User: The target is an SRPBCC domain-containing protein from Dyadobacter.

Target sequence: METKRIEEAILINAPAEKIWQVITEDKYNRDWLIEFGAGNIADTDWHEGSKALFMDESKSGMAGVIEESRPFEKITVAYTGIVTDGEEDYESEMAQQMNGYREVYILEEKGDAVRLSISCDMDKEYYDDMAAAWRKALEKMKELSENL

Starting binder: STRELARLAGVSYRFLVFVLGVYPDAERRRARRAASGDEDEEAEARDAAKLRQARRLLRKWFRRARRALERA

This is the structural model for those sequences.
């Protein structure tokens, strides 16, 4: 599969701690995950080494691990499989194709503001539409963070 | 559109895109083997299994999308 790395960023006028809450707390991340589908959730505690499931309402989606979590600085999600109707699958040929996909969040102090950057792997055919979805998600994260 | 299918089927757009990506990747590998005369039966079986799994999911999601349209 030919892939391209999405890299999107936004400048947020809020402390890194508030942005971290917006990324990691269910009541906030439900609001920006909607850009990837209604009722989408992140089932994880966001601690380094923890399992992470990113699912729709049918409990189907992507499965991985929080490869790195440095509070208020960085999160790396390494994808390792899929989940289908609540059943995790790390062994099938399709599930193993998820290996190597990574999703990275970085927070960087920039004067009085914080720059939130995301990067993730994407099929080249869907790059433009998915990058647009991430830009909308970042706009929502900015809105939520600045109004906490 | 792909995004509309995801919306109607109630499936994560990111997951739908991943599943759809399985098709061209597997077809490319199969075409390469055919062009070079490579008769690797295990590789062909792995690609076939991957495509069967993807097809099963897509059929389920198309059925959900059709039902959603019938209610509209």
């Amino acid at each position: 599969m030919e892939t391209k790395r999405i890299e999107e960023a936004i400048l947020i006028n809020a402390p890194a701690e508030k942005i971290w809450q917006v990324i990691t707390e269910d009541k906030y991340n439900r609001d920006w995950l909607i850009e990837f589908g209604a009722g989408n959730i992140a089932d994880t505690d966001w601690h380094e080494g923890s399992k992470a499931l990113f699912m729709d309402e049918s409990k189907s989606g992507m499965a991985g691990v929080i490869e790195e979590s440095r509070p208020f600085e960085k999160i790396t999600v390494a994808y390792t499989g899929i989940v289908t109707d609540g059943e995790e699958d790390y062994e099938s040929e399709m599930a193993q194709q998820m290996n190597g996909y990574r999703e990275v969040y970085i927070l960087e102090e920039k004067g009085d503001a914080v720059r939130l950057s995301i990067s993730c792997d994407m099929d080249k055919e869907y790059y433009d539409d998915m990058a647009a979805a991430w830009r909308k998600a970042l706009e929502k994260m900015k809105e939520l963070s600045e109004n906490l | 559109s792909t995004r509309e299918l995801a919306r109607l089927a109630g499936v994560s757009y990111r997951f739908l895109v991943f599943v759809l990506g399985v098709y061209p990747d597997a077809e490319r590998r199969r075409a390469r083997r055919a062009a070079s005369g490579d008769e690797d039966e295990e590789a062909e079986a792995r690609d076939a299994a991957k495509l069967r799994q993807a097809r099963r999911l897509l059929r389920k999601w198309f059925r959900r999308a059709r039902r959603a349209l019938e209610r509209a």

Model: All structures and binding effects here are computed predictions, not experimental findings.

User: Would p.Phe15Arg/p.Phe18Arg make the binder better?

Model: Probably not; it looks far worse. In the binder's second helix, Phe15 lies against target Ser60, Gly61 and Ile82, and Phe18 against target Met94, Gln97 and Met98. The mutant cannot be placed reliably, plausibly because these largely nonpolar patches accommodate charge poorly. The starting design remains the running best.

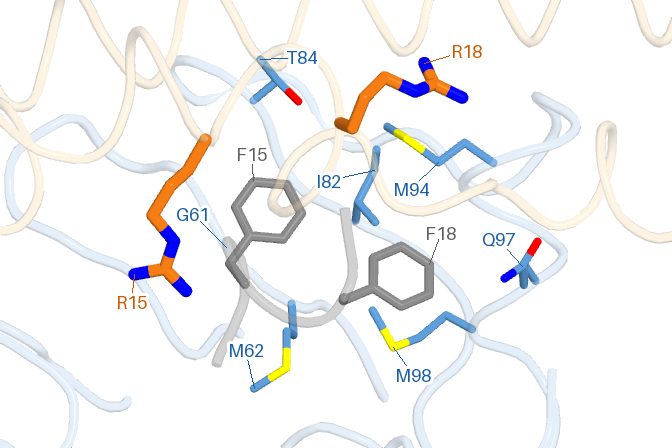
Arg15 and Arg18 overlaid on the earlier pose near target Ile82 and Met94, with old side chains gray, new ones orange and target residues blue. In every panel, a dashed line is a polar contact in that particular model; a bond that most other predictions lack is treated as absent in the text.

User: Is the p.Ser12Ala/p.Leu57Met/p.Lys60Arg mutant worse at binding than the running best?

Model: Yes, it is predicted to be worse. Binder loop residue Ser12 hydrogen-bonds to target Asn40 and, through its backbone, Asp56; alanine only grazes them. In the third helix, Met57 and Arg60 preserve contacts with target Met94 and Asp85, respectively. That makes the loop a suspect, though its effect is not isolated.

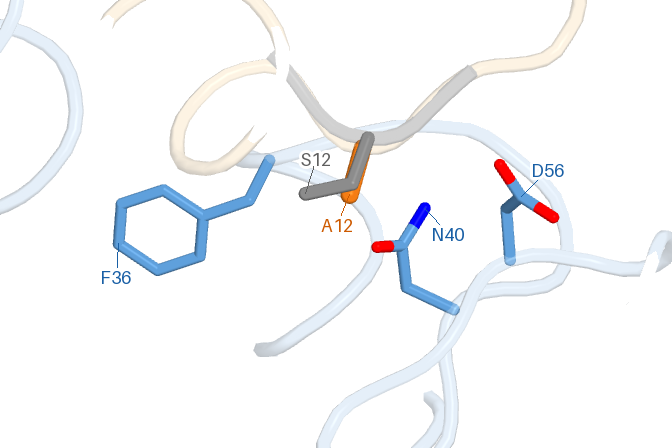
The p.Ser12Ala site beside target Phe36, Asn40 and Asp56.

User: Does p.Arg3Gly/p.Arg14Lys do anything to binding at all?

Model: Yes, it is predicted to weaken it. Glycine in the binder's first helix loses Arg3's hydrogen bond to target Glu35's backbone and its salt bridge to Asp129. In the second helix, Lys14 keeps Arg14's salt bridge to target Glu103 and its packing against Phe36, Met62 and Met130, adding Trp134. Either mutation could be responsible.

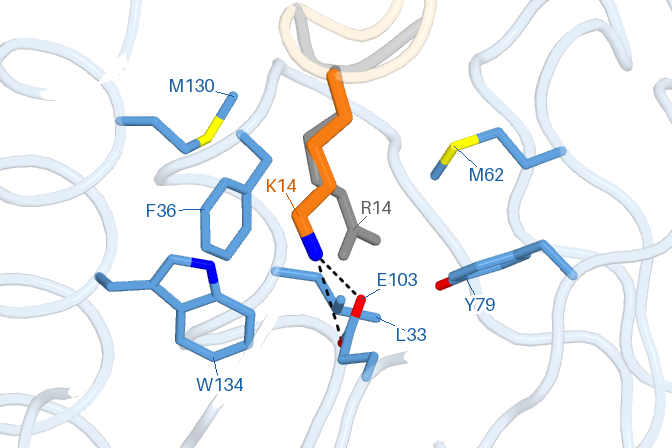
The p.Arg14Lys site among target Phe36, Glu103 and Trp134.

User: For my report, what is the expected effect of p.Ser12Leu/p.Arg28Tyr?

Model: It is expected to diminish binding greatly. No dependable pose emerges. Binder Arg28, in the second helix, only brushed target Met1, so I suspect leucine, which puts nonpolar bulk where serine made polar contacts.

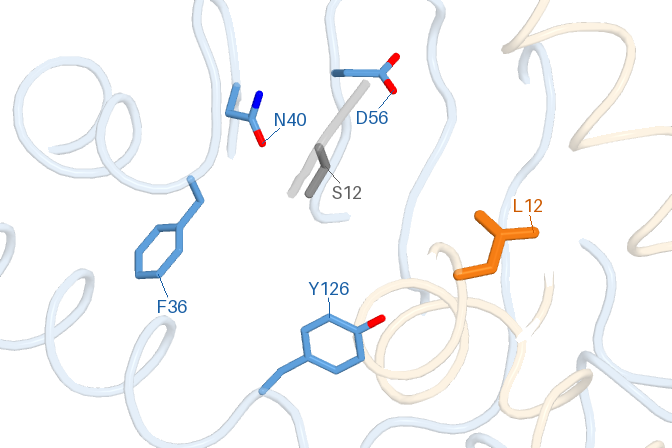
The p.Ser12Leu mutation overlaid on the earlier pose near target Asn40 and Asp56.

User: p.Phe15Asp: keep or toss, binding-wise?

Model: Toss; predicted binding worsens sharply. This mutation alone leaves the binder without a reliable pose. Aspartate probably cannot replace the ring's packing against target Gly61 and Ile82, and burying its charge would be costly.

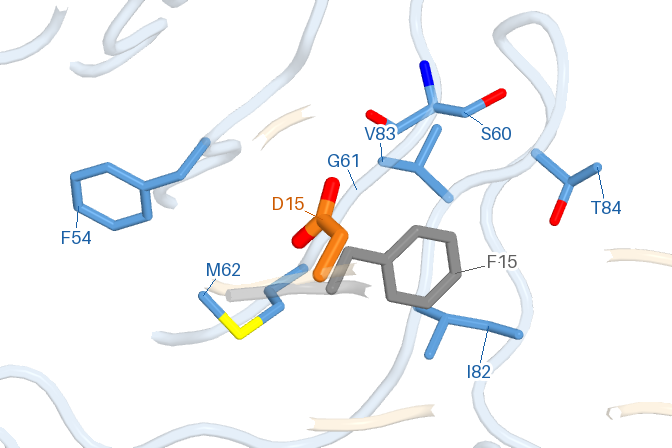
The p.Phe15Asp site near target Ser60, Gly61 and Ile82.

User: Should I expect p.Phe18Met to leave binding intact, or change it?

Model: Expect a change for the worse. Methionine still meets target Met94 and Met98 but loses Gln97, while binder Val22 loses target Met94. A broad, rigid ring seems to cover this patch better than a flexible chain.

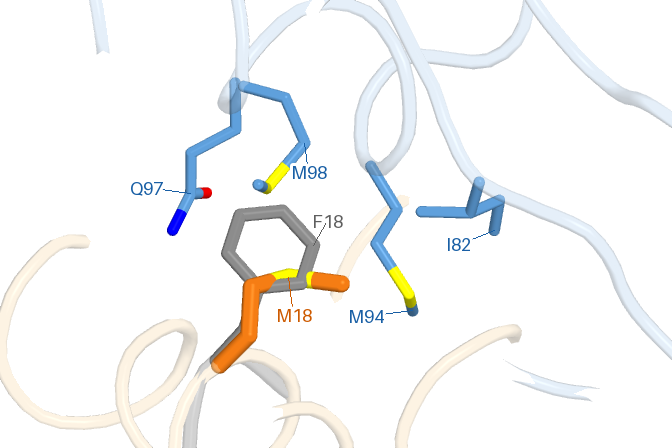
The p.Phe18Met site beside target Met94, Gln97 and Met98.

User: Would p.Phe15Ile make the binder better?

Model: Probably not; it looks unchanged, so Phe15 stays. Isoleucine loses target Ser60 but still rests on Gly61 and Ile82. Given the aspartate result, this position appears to need hydrophobic bulk, though not necessarily a ring.

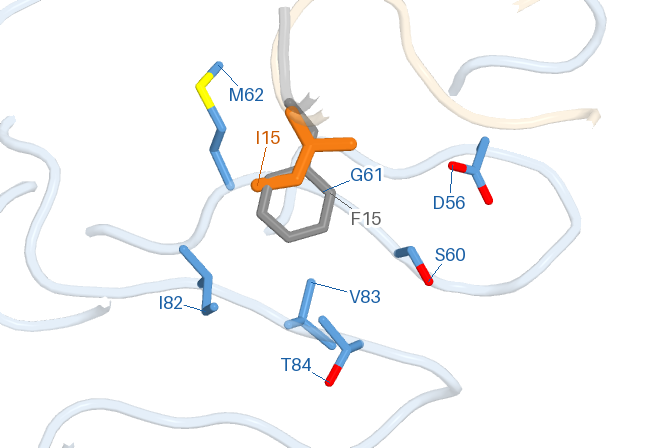
The p.Phe15Ile site beside target Gly61 and Ile82.

User: Is the p.Ser12Gln/p.Gln53Trp mutant worse than the running best?

Model: Yes, it is predicted to be worse. Binder Gln12 still hydrogen-bonds to target Asn40, but the backbone bond to Asp56 disappears. In the third helix, Trp53 trades hydrogen bonds to target Asp89 and Ser92 for packing against Ile82, while binder Phe18 and Val22 lose target Met94. The larger side chains may disturb the fit.

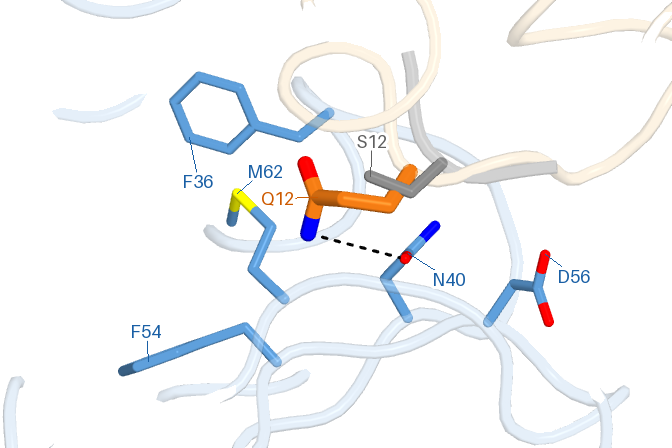
The p.Ser12Gln site near target Asn40, Asp56 and Met62.

User: Does p.Tyr13Trp do anything to binding?

Model: Yes, it is predicted to strengthen it, making this the running best. In the binder's second helix, tryptophan keeps tyrosine's backbone hydrogen bond with target Phe36 and its packing against Phe36, Asp129 and Met130, and also reaches Ala133. The extra coverage apparently outweighs lost hydrogen bonds, from this position to target Asp129 and from binder Ser12 to target Asn40. Binder Arg3's salt bridge shifts to target Glu35.

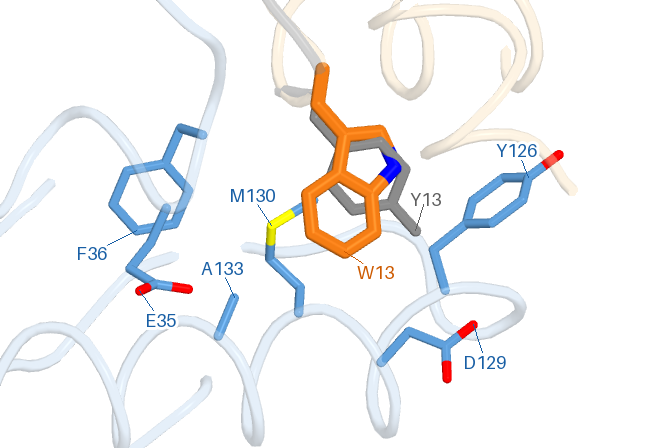
The p.Tyr13Trp site among target Phe36, Asp129, Met130 and Ala133.

User: Briefly, what is the expected effect of p.Asp25Phe/p.Arg64Gln?

Model: It is expected to diminish binding. Binder Asp25, in the second helix, hydrogen-bonds to target Gln97 and Met1's backbone, whereas phenylalanine merely skims Gln97. In the third helix, Gln64 loses Arg64's salt bridge to target Asp85. Either polar loss could matter.

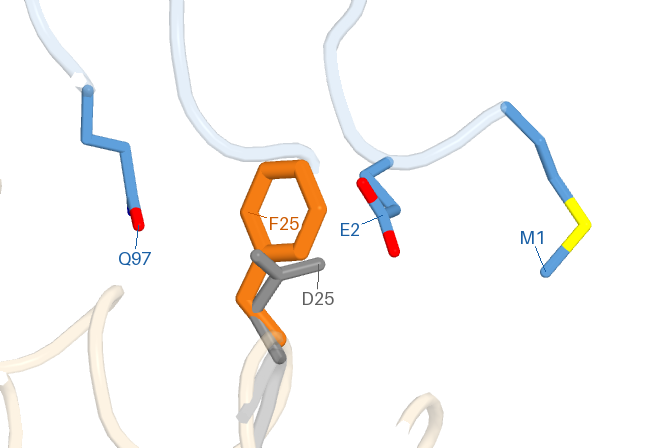
The p.Asp25Phe site near target Met1 and Gln97.

User: p.Val17Leu/p.Gly21Ala: keep or toss?

Model: Keep; predicted binding improves, so both enter the running best. In the binder's second helix, Leu17 rests on target Tyr126 as valine did, and Ala21 packs against target Asp123 and Tyr126, where glycine made little contact. Binder Ser12 and Arg14 also gain hydrogen bonds to target Phe36's backbone. A snugger fit is plausible, but neither mutation can take sole credit.

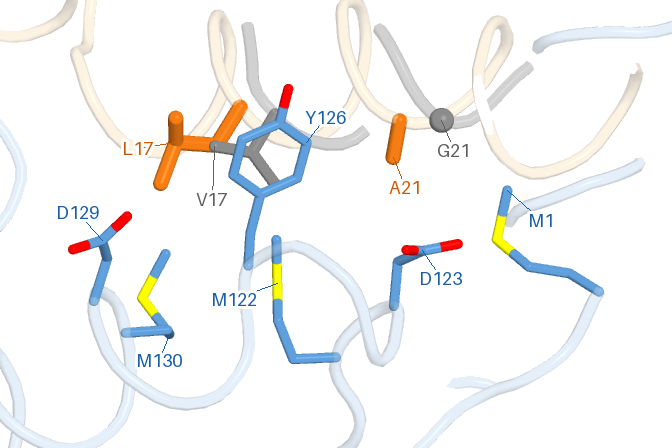
The p.Val17Leu/p.Gly21Ala sites near target Asp123 and Tyr126.

User: Should I expect p.Ala21Gly/p.Pro24Arg/p.Leu51Val to leave binding intact, or change it?

Model: Expect a change for the better; all three carry forward. In the binder's second helix, Pro24 simply rested against target Glu125, while arginine forms salt bridges with Asp123 and Glu125. Gly21 gives up alanine's packing, and binder Leu17 now reaches target Met122. Position 51, in the third helix, makes no lasting contact either way. Charge pairing is the likeliest explanation, though it is not tested alone.

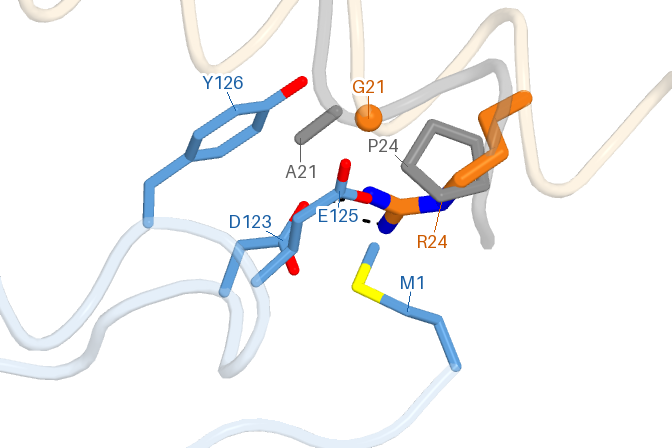
The p.Ala21Gly/p.Pro24Arg sites beside target Asp123 and Glu125.

User: Would p.Arg3Gln make the binder better?

Model: Probably not; it looks unchanged, and Arg3 stays. Glutamine loses the salt bridge and hydrogen bond to target Glu35, which suggests they contribute little here.

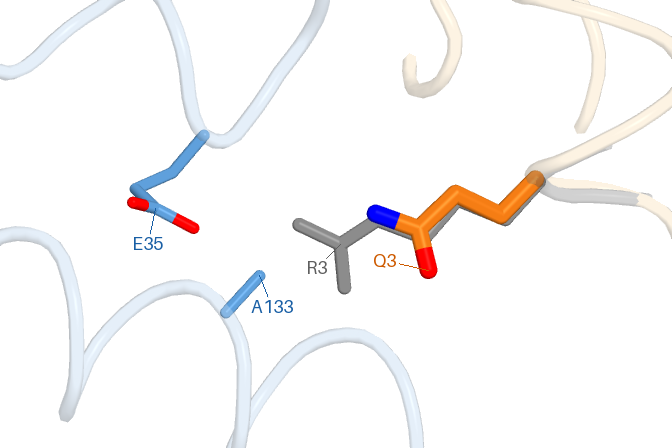
The p.Arg3Gln site near target Glu35 and Ala133.

User: Is the p.Lys50Met mutant worse than the running best?

Model: No, it is predicted to be equivalent, so Lys50 remains. In the binder's third helix, methionine keeps contact with target Glu93 and exchanges a hydrogen bond to Gln97 for packing against Met94 and Gln97, apparently an even trade.

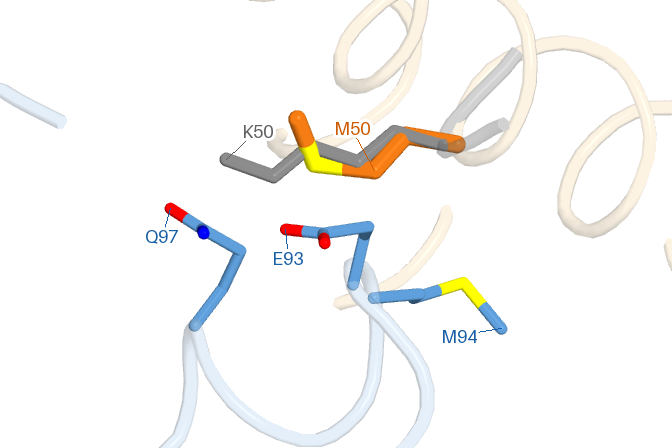
The p.Lys50Met site beside target Glu93, Met94 and Gln97.

User: Does p.Gln53Val do anything to binding?

Model: Not really; the prediction is neutral, and Gln53 stays. Valine still touches target Met94 but cannot hydrogen-bond to Asp89 or Ser92. Those bonds seem dispensable, so their loss alone probably does not explain the earlier Trp53 mutant.

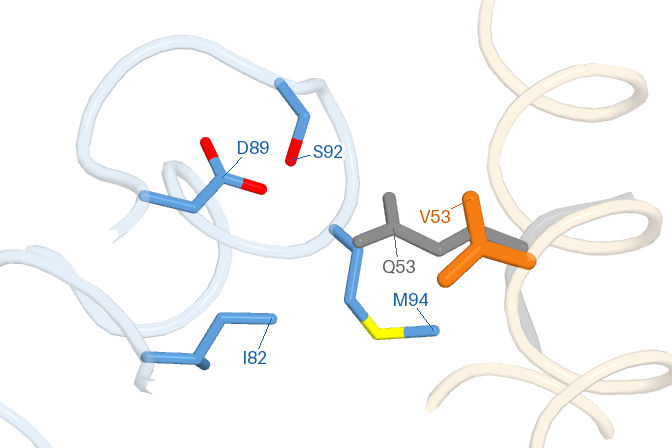
The p.Gln53Val site near target Asp89, Ser92 and Met94.

User: What is the expected effect of p.Leu17Val/p.Arg24Pro?

Model: It is expected to diminish binding. Binder Val17 keeps target Tyr126 but falls short of Met122, and Pro24 loses the salt bridges to target Asp123 and Glu125. This supports Leu17 and Arg24 as a pair without separating their contributions.

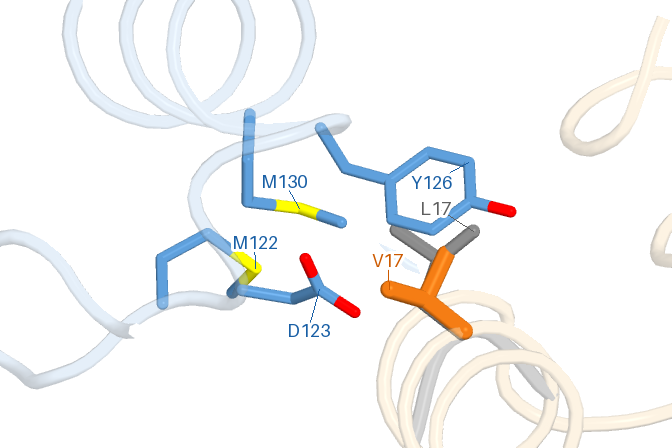
The p.Leu17Val site near target Met122 and Tyr126.

User: Which design is best overall, and what does this target want?

Model: The best carries p.Tyr13Trp/p.Val17Leu/p.Pro24Arg/p.Leu51Val and is predicted to bind far better than the start.

Final binder: STRELARLAGVSWRFLLFVLGVYRDAERRRARRAASGDEDEEAEARDAAKVRQARRLLRKWFRRARRALERA

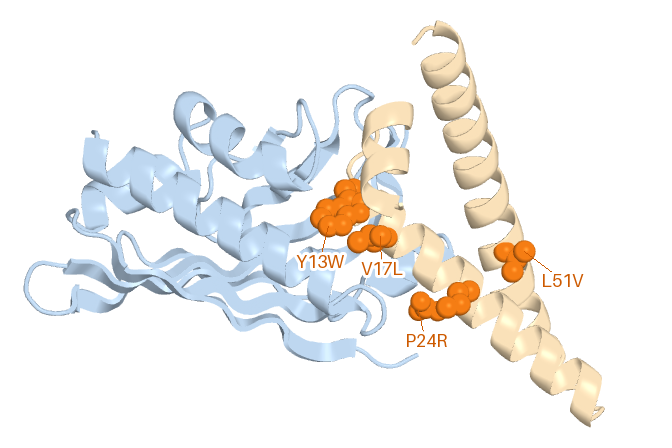
The final complex, with the target pale blue, the binder pale orange and side chains that differ from the start as orange spheres.

The predictions favor an interface carried by the binder's second helix: tryptophan at 13 against target Phe36, Met130 and Ala133; phenylalanine or isoleucine at 15 against target Ile82; and phenylalanine at 18 against target Met94 and Met98. They also favor leucine at 17, by target Met122 and Tyr126, together with arginine at 24, facing target Asp123 and Glu125.

Binder Arg14 pairs with target Glu103, and it seems prudent to retain it along with Ser12 and Asp25, although these were only changed in combinations. Positions 3, 50 and 53 tolerate glutamine, methionine and valine, respectively. The predictions argue against charge on the hydrophobic face, especially at 15, against swapping the ring at 18 for methionine and, more tentatively, against bulk at 12.